Nanobody substitutions against the ribosomal silencing factor RsfS

The surface this nanobody covers on RsfS, a ribosomal silencing factor from Spirochaetota, combines a helical stretch rich in aromatic and leucine side chains, a few strand residues and a long, charged loop. All structures and outcomes here are computed, and real binding may differ.

Target sequence: MEKTVSLRDAAVQLGKLVQDHKGVDVVVLDVTGRNSWADYFVIATVTSGAHSRGLQKNIYEQLKALDLEIHPARRKLPDGDEWTLIDLGPVIVHLMTPMARGFYDLEKLWFGAPNLLAE

Starting nanobody: QVQLQESGGGLVQAGGSLRLSCAASGTIFSNLSMGWYRQAPGKERELVAGIRTDGITFYADSVKSRFTISRDNAKNTVYLQMNSLKPEDTAVYYCAAFLYDGDMNFYWGQGTQVTVSS

The two are predicted to dock like this:
């Protein structure tokens, strides 16, 4: 069966879905060629663990439509609700509390990567 | 490999103070963001305080104003000054390092016990 959604378009659609479900300061970074394991990062701030879990549910419900699937996480993160990573293969979703987002500063790490939602 | 060695834990009465230290080796220390996590019995590990490579600090609400994180790049060491300790601060405290190399690698110490008696 032929694909009808590109990875870039899938990442953008995930970013918009997260915005629609009240994710704060959502970015979709094109990190293609800037690391060894992923092409797109969807990064958003969440306000609580419950908000994060609600967003995760909404994302999981859309994966089939976006021709994406959950992969075993390739990076170990600390337990807890401060930072949730959803590994979708070439697309990685990061849901973070304000403290975690400020401390880890993922956007600074890939300074200069295009933000596909800023256009 | 990044290696982390914690020290400074112990038993202290409520209202007291402790200073935790974490010495890092195996990489250029100025490239590490450093943090302290804690894990109380029956709870998940939580981020308590962090200090970025540029020196900017972050604190959990539960410890804000009582705990201070700092770093000494000349000694490859991060510190956690814990004042006005409460029984609720009782936990194993873990030093953590995040290496800014594009691959999001984390490193952990073995932990040091802090026990605050009432």
């Amino acid at each position: 069966m032929e694909k009808t959604v590109s990875l870039r378009d899938a990442a953008v659609q995930l970013g918009k879905l997260v915005q629609d479900h009240k994710g704060v300061d959502v970015v979709v970074l094109d990190v293609t060629g800037r690391n060894s394991w992923a092409d797109y990062f969807v990064i958003a701030t969440v306000t609580s663990g419950a908000h994060s879990r609600g967003l995760q549910k909404n994302i999981y419900e859309q994966l089939k439509a976006l021709d994406l699937e959950i992969h075993p996480a390739r990076r170990k993160l600390p337990d807890g609700d401060e930072w949730t990573l959803i590994d979708l293969g070439p697309v990685i979703v990061h849901l973070m509390t304000p403290m975690a987002r400020g401390f880890y500063d993922l956007e600074k790490l890939w300074f200069g990567a295009p933000n596909l939602l800023a256009e | 490999q990044v290696q982390l060695q914690e020290s400074g834990g112990g038993l202290v009465q409520a209202g007291g103070s402790l200073r935790l230290s974490c010495a890092a080796s195996g990489t250029i220390f100025s490239n590490l963001s450093m943090g302290w996590y804690r894990q109380a019995p029956g709870k998940e590990r939580e981020l308590v305080a962090g200090i970025r490579t540029d020196g900017i600090t972050f604190y959990a609400d539960s410890v804000k104003s009582r705990f201070t994180i700092s770093r000494d790049n000349a000694k490859n060491t991060v510190y956690l000054q814990m004042n006005s300790l409460k029984p609720e601060d009782t936990a194993v405290y873990y030093c953590a390092a995040f290496l800014y190399d594009g691959d999001m690698n984390f490193y952990w110490g073995q932990g040091t016990q802090v026990t605050v008696s009432s």

Residues are numbered sequentially along each chain, not by an antibody scheme. Each trial alters the incumbent, meaning the best design so far, and is compared with it. Substitutions are always in the binder, and target residues are identified as such.

Trial 1. What does Gly50Leu do in CDR2?

Prediction: It is expected to reduce affinity sharply, and the starting design stays. Gly50 only grazes target Phe103, and with leucine the complex cannot be modelled reliably. Glycine has no side chain, so it may be leaving room that the target's ring needs.

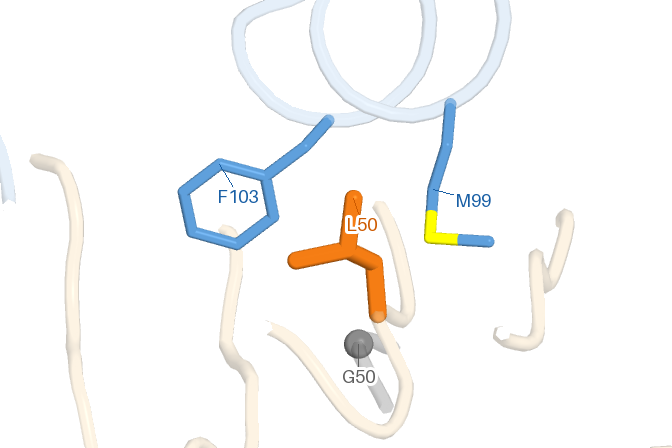
Gly50Leu beside target Met99 and Phe103, with the old side chain in gray, the new in orange and target residues in blue. Throughout, dashed lines are the polar contacts of just the one model drawn; the text counts only contacts that most of the models share.

Trial 2. How do Gly35Thr in CDR1 and Phe106Leu in CDR3 fare together?

Prediction: The pair is deleterious and is dropped. Phe106 lies against target Leu77, Pro78, Trp83 and Tyr104, whereas the smaller leucine reaches only Leu77. Thr35 meets target Phe103 more fully than glycine does, but binder Leu47 loses that ring, and binder Asp103 loses its salt bridge to target Arg75. Either substitution could be responsible.

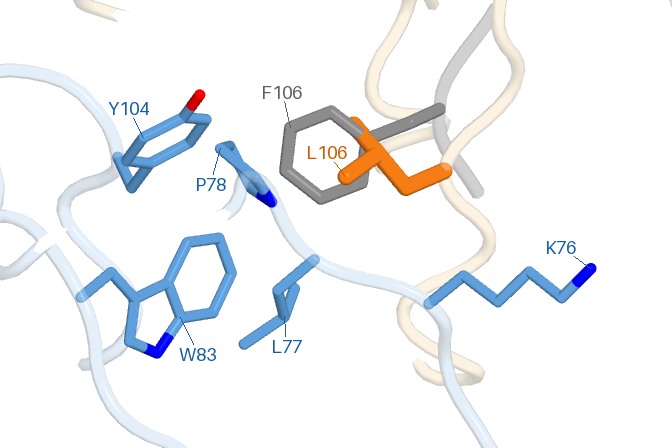
Phe106Leu with target Leu77, Pro78, Trp83 and Tyr104.

Trial 3. What follows from Ser33Lys in CDR1?

Prediction: It is expected to enhance affinity, and this design becomes the incumbent. Serine touches only target Phe103. The longer lysine rests against both Phe103 and Tyr104 of the target and hydrogen-bonds to the Tyr104 backbone. This reach apparently outweighs the losses elsewhere, which include binder Tyr100's hydrogen bond to the same backbone.

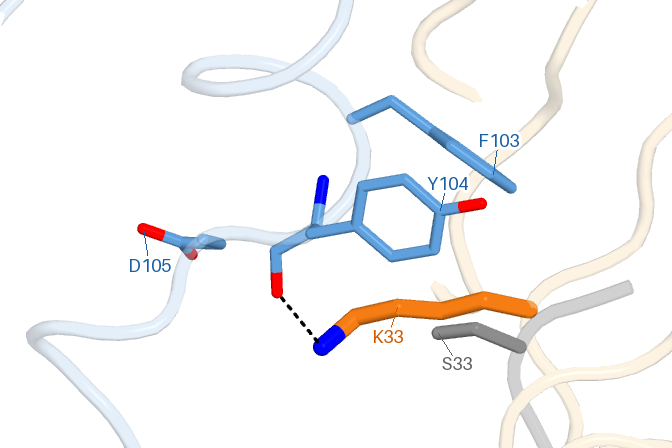
Ser33Lys with target Phe103, Tyr104 and Asp105.

Trial 4. What happens with Ile51Leu in CDR2 and Asp103Tyr in CDR3?

Prediction: Together they are expected to reduce affinity, so neither is kept. Position 51 hardly meets target Phe103 with either side chain. The new tyrosine lies against target Arg75 but cannot form the aspartate's salt bridge. That lost charge pairing is the likelier cause, though it is not tested alone.

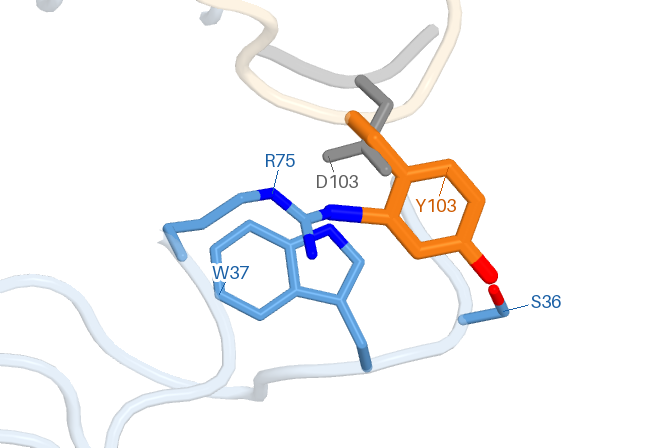
Asp103Tyr with target Ser36, Trp37 and Arg75.

Trial 5. What is the effect of Phe98Tyr in CDR3?

Prediction: It is deleterious, and the incumbent stands. The ring keeps its contact with target Tyr104 and adds target Trp83. Binder Gly102 and Asp103 gain backbone hydrogen bonds, while binder Glu44 loses contact with target Gly80. These mostly added contacts do not explain the result, but a hydroxyl may be costly in such hydrophobic surroundings.

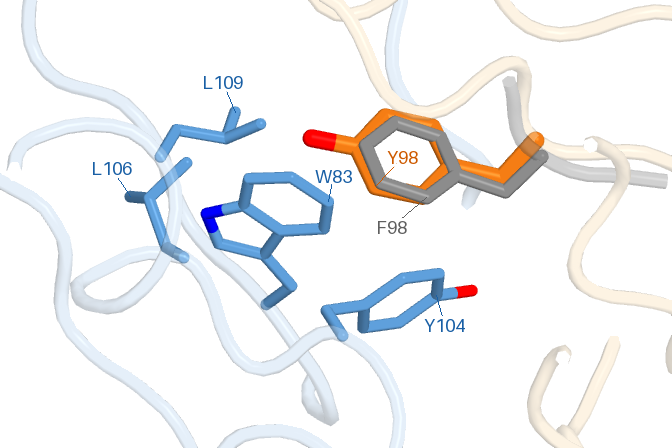
Phe98Tyr with target Trp83, Tyr104, Leu106 and Leu109.

Trial 6. What comes of Phe58Trp in CDR2 with Phe106Met in CDR3?

Prediction: The combination is strongly deleterious and is discarded. In the incumbent, Phe58 covers target Met99, Gly102 and Phe103, while Phe106 spans target Leu77, Pro78, Trp83 and Tyr104. The variant has no dependable placement on the target. Tryptophan may be too bulky, or flexible methionine a poor replacement for a flat ring.

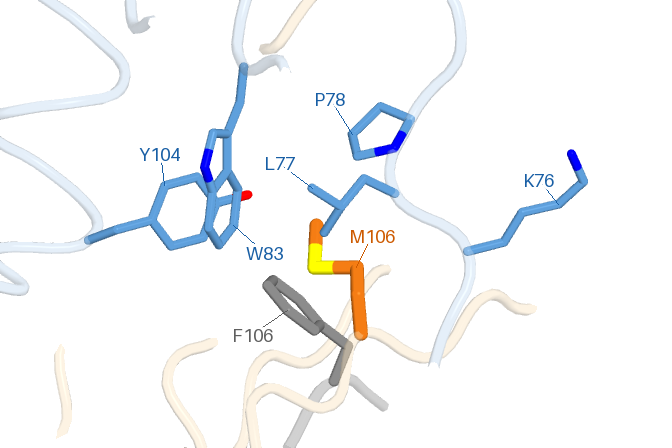
Phe106Met with target Leu77, Pro78, Trp83 and Tyr104.

Trial 7. How does the design respond to Lys33Asn in CDR1 and Tyr100Phe in CDR3?

Prediction: Affinity is expected to fall, so Lys33 and Tyr100 remain. The shorter asparagine retains target Phe103 but gives up both the packing and the backbone hydrogen bond at target Tyr104. Phe100 keeps target Leu109 and adds target Lys108. Undoing the gains of trial 3 plausibly accounts for the decline, although the two effects are not separated.

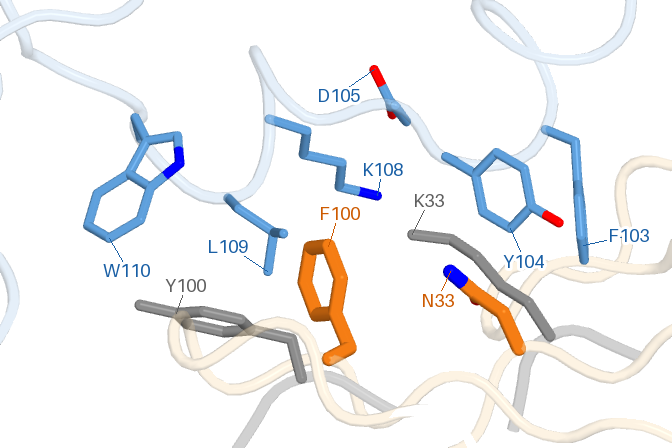
Lys33Asn and Tyr100Phe with target Phe103, Tyr104, Lys108 and Leu109.

Trial 8. What if Tyr59Leu in CDR2 accompanies Phe98Tyr?

Prediction: This pair is deleterious and is set aside. Position 59 only brushes target Met99 before and after, and Tyr98 stays against target Tyr104. The backbone hydrogen bonds of trial 5 reappear, while binder Glu44 loses its bond to the backbone of target Gly80. Phe98Tyr is unfavorable alone, so it may suffice to explain this.

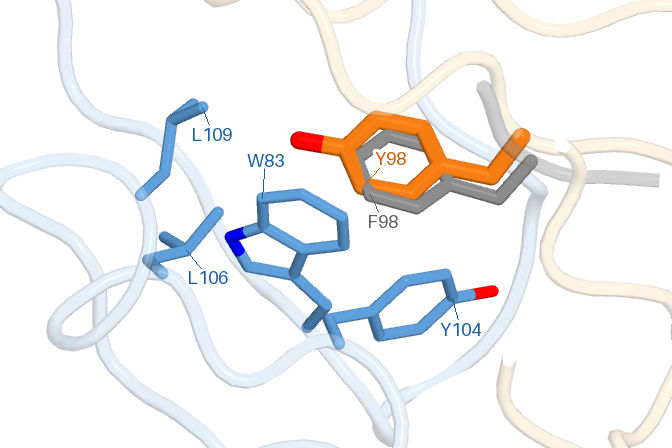
Phe98Tyr with target Trp83, Tyr104, Leu106 and Leu109.

Trial 9. What does Met34Tyr do in CDR1?

Prediction: It is neutral, and the incumbent is unchanged. Both side chains make only marginal contact with target Phe103, which suggests that this position contributes little directly. Binder Leu47 picks up target Tyr104 without evident benefit.

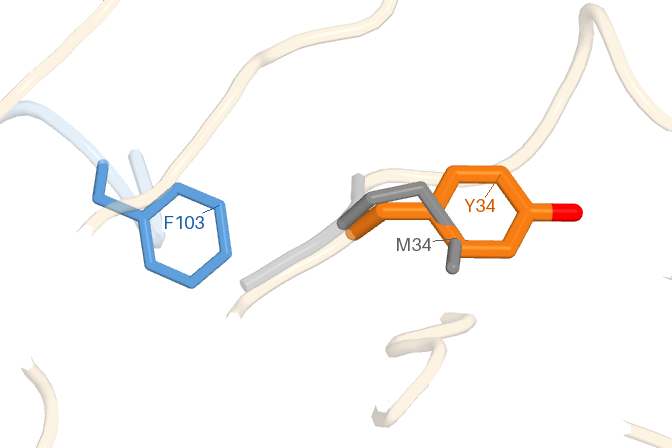
Met34Tyr near target Phe103.

Trial 10. How does Phe98Asn fare in CDR3?

Prediction: It is expected to reduce affinity and is not adopted. The small, polar asparagine scarcely reaches target Tyr104, against which the phenylalanine packs. A regained backbone hydrogen bond from binder Asp103 to target Arg75 does not compensate. With tyrosine also unfavorable, this site seems to prefer a wholly nonpolar ring.

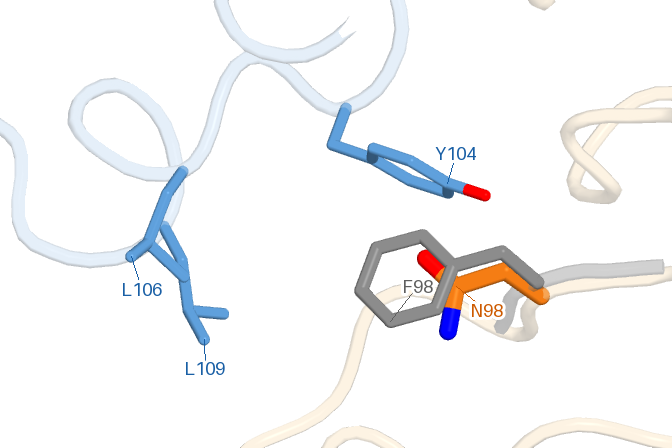
Phe98Asn with target Tyr104, Leu106 and Leu109.

Trial 11. What results from Arg52Tyr in CDR2 and Asp103Arg in CDR3?

Prediction: A large loss of affinity is expected, and the incumbent holds. Arg52 forms a salt bridge with target Asp105, hydrogen-bonds to the backbone of target Gly102 and leans on target Phe103. Binder Asp103 pairs with target Arg75. The variant yields no trustworthy complex, perhaps because it removes both salt bridges and brings a positive charge toward Arg75.

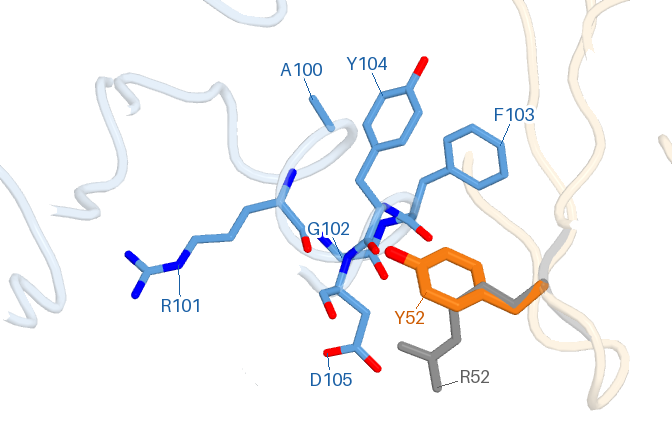
Arg52Tyr, superimposed on the earlier design's pose, with target Gly102, Phe103 and Asp105.

Trial 12. What about Tyr59Arg in CDR2 with Tyr100Arg in CDR3?

Prediction: The pair is markedly deleterious and is abandoned. Arg59 remains at the fringe of target Met99, and Arg100 still meets target Leu109. Binder Phe106 loses target Leu77, while binder Asp103 gains a backbone hydrogen bond to target Arg75. Such modest shifts do not explain so large a decline, though a charged group may suit Leu109 poorly.

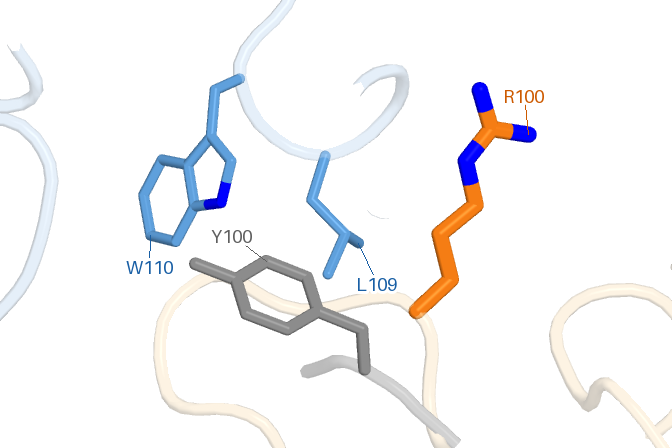
Tyr100Arg with target Leu109 and Trp110.

Trial 13. What is the effect of Ile51Thr in CDR2?

Prediction: It is neutral, so Ile51 stays. Threonine, like isoleucine, makes only glancing contact with target Phe103. The interface appears indifferent to a smaller, more polar side chain here.

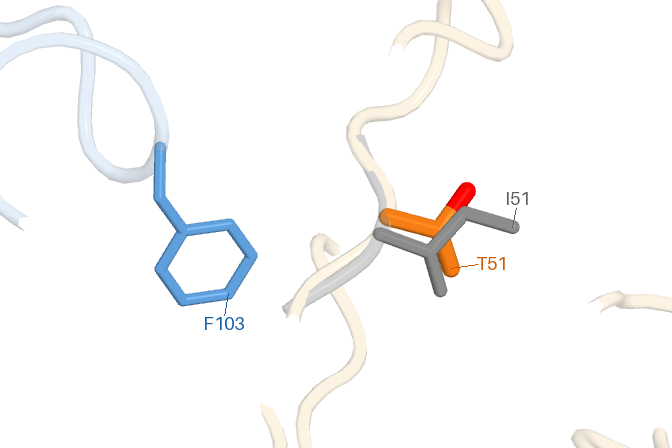
Ile51Thr near target Phe103.

Trial 14. How do the CDR2 neighbors Gly50Asp and Ile51Leu behave together?

Prediction: They are expected to reduce affinity greatly, and both are dropped. Gly50 sits lightly against target Met99 and Phe103, with Ile51 at the edge of that ring, and the variant's binding mode is uncertain. Given trial 1, the probable culprit is the side chain at position 50, this time putting a charge beside hydrophobic residues.

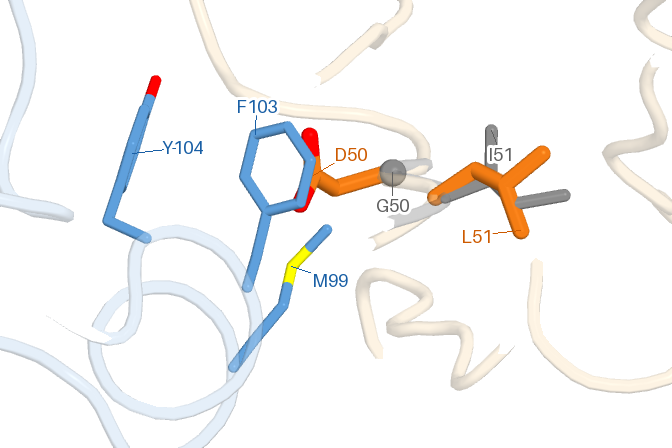
Gly50Asp and Ile51Leu, superimposed on the earlier design's pose, with target Met99, Phe103 and Tyr104.

Trial 15. What does Gly35Val do in CDR1?

Prediction: It is deleterious, and glycine is retained. Valine presses on target Phe103, which glycine hardly touches, but binder Leu47 loses its hold on that ring. Threonine shows the same exchange in trial 2, suggesting that a branched side chain here disturbs existing packing.

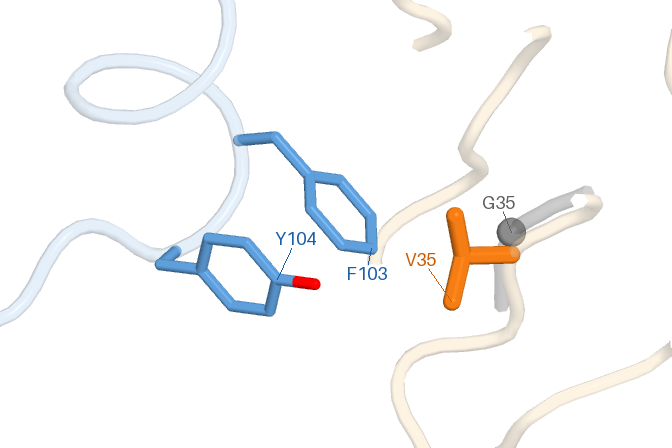
Gly35Val with target Phe103 and Tyr104.

Trial 16. What happens when Ile51Leu is combined with Met104Phe in CDR3?

Prediction: The pair is expected to enhance affinity, and both enter the incumbent. Met104 contacts target Trp37, Arg75 and Trp83. Phenylalanine keeps these and adds target His94, Leu106 and Trp110, while Leu51 remains peripheral to target Phe103. A broad ring filling this largely aromatic pocket is the likely explanation, although no trial isolates it.

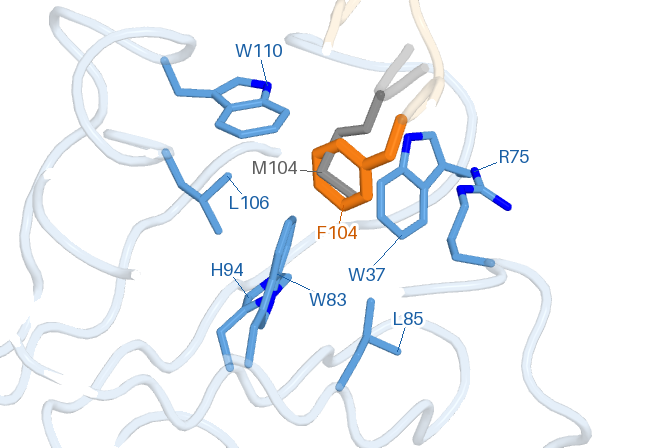
Met104Phe with target Trp37, Arg75, Trp83, His94, Leu106 and Trp110.

Trial 17. How do Phe58Tyr in CDR2 and Tyr100Phe in CDR3 fare?

Prediction: They are deleterious together and are not carried forward. Tyr58 keeps target Met99, Gly102 and Phe103 and adds a hydrogen bond to the Gly102 backbone. Phe100 preserves the contacts with target Leu109 and Trp110. Binder Phe106 loses target Leu77, as in trial 12, but the contacts do not show which substitution is at fault.

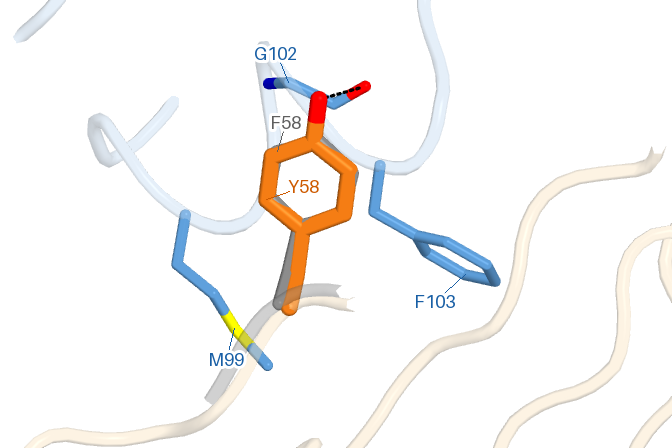
Phe58Tyr with target Met99, Gly102 and Phe103.

Trial 18. What comes of Met34Tyr in CDR1 with Thr53Pro in CDR2?

Prediction: The combination is beneficial and becomes the incumbent. Tyr34 still only skims target Phe103, and position 53 has no stable target contact either way. Farther off, the backbone of framework Arg45 gains hydrogen bonds to target Asp79 and Gly80. Met34Tyr alone is neutral in an earlier design, so proline may help by stiffening CDR2, perhaps jointly with the tyrosine.

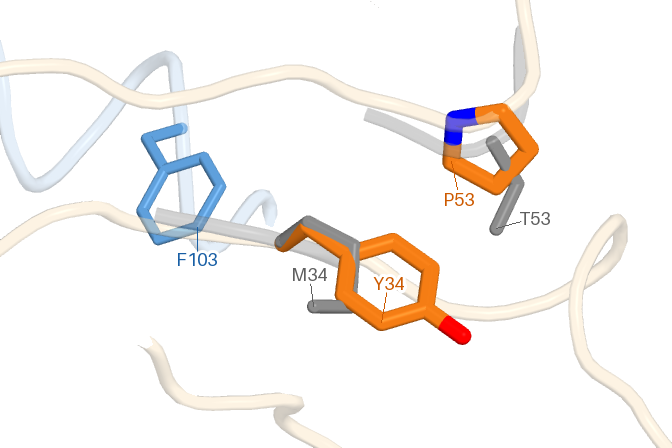
Met34Tyr and Thr53Pro with target Phe103.

Trial 19. What follows from Asp103Glu and Phe104Met in CDR3?

Prediction: Affinity is expected to drop, and the incumbent remains. Glutamate preserves the salt bridge with target Arg75. Methionine keeps much of the pocket but loses target Leu106 and Trp110. This fits the reading of trial 16, though the longer acid may also contribute.

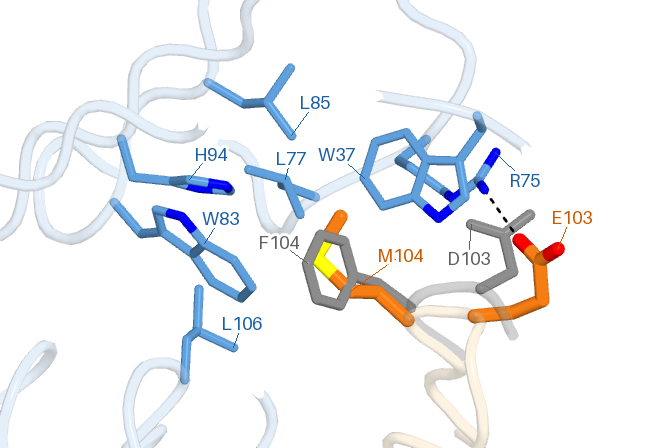
Asp103Glu and Phe104Met with target Trp37, Arg75, Trp83 and Leu106.

The best design overall comes from trial 18 and carries Ser33Lys, Met34Tyr, Ile51Leu, Thr53Pro and Met104Phe. Its interface is modelled with confidence, and its predicted affinity is far better than that of the starting nanobody.

Final nanobody: QVQLQESGGGLVQAGGSLRLSCAASGTIFSNLKYGWYRQAPGKERELVAGLRPDGITFYADSVKSRFTISRDNAKNTVYLQMNSLKPEDTAVYYCAAFLYDGDFNFYWGQGTQVTVSS

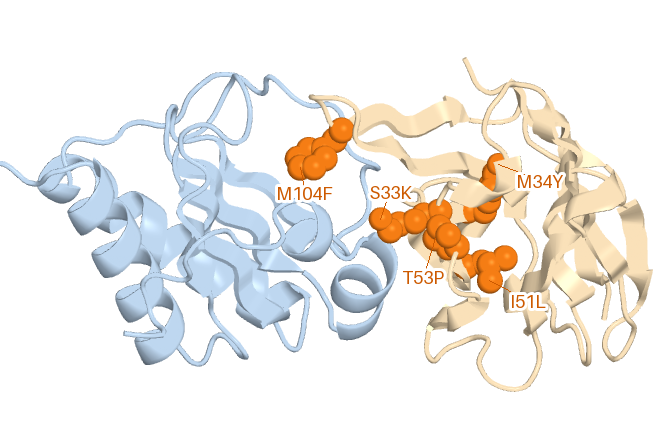
The final complex, with the target in pale blue, the binder in pale orange and side chains that differ from the start as orange spheres.

The predictions favor a binder that covers this target's hydrophobic patches with aromatic rings. Binder Phe104 fills the pocket around target Trp37, Trp83 and Trp110, and Phe106 spans target Leu77, Pro78, Trp83 and Tyr104. Binder Phe98 meets target Tyr104, Phe58 covers target Met99 and Phe103, and Tyr100 rests on target Leu109 and Trp110. Framework residues Tyr37, Arg45, Leu47 and Trp108 hold the target's loop from Pro78 to Glu82.

Among polar contacts, the predictions favor a long Lys33 reaching the backbone of target Tyr104, Arg52 opposite target Asp105, and Asp103 opposite target Arg75. Positions 34 and 51 tolerate some variety, and Pro53 may help indirectly.

The predictions argue against replacing the glycines at binder positions 35 and 50, which seem to leave room for target Phe103, and against polar groups at position 98. They also caution against removing the salt bridges or altering the rings at 58, 100 and 106, though that evidence comes only from paired substitutions.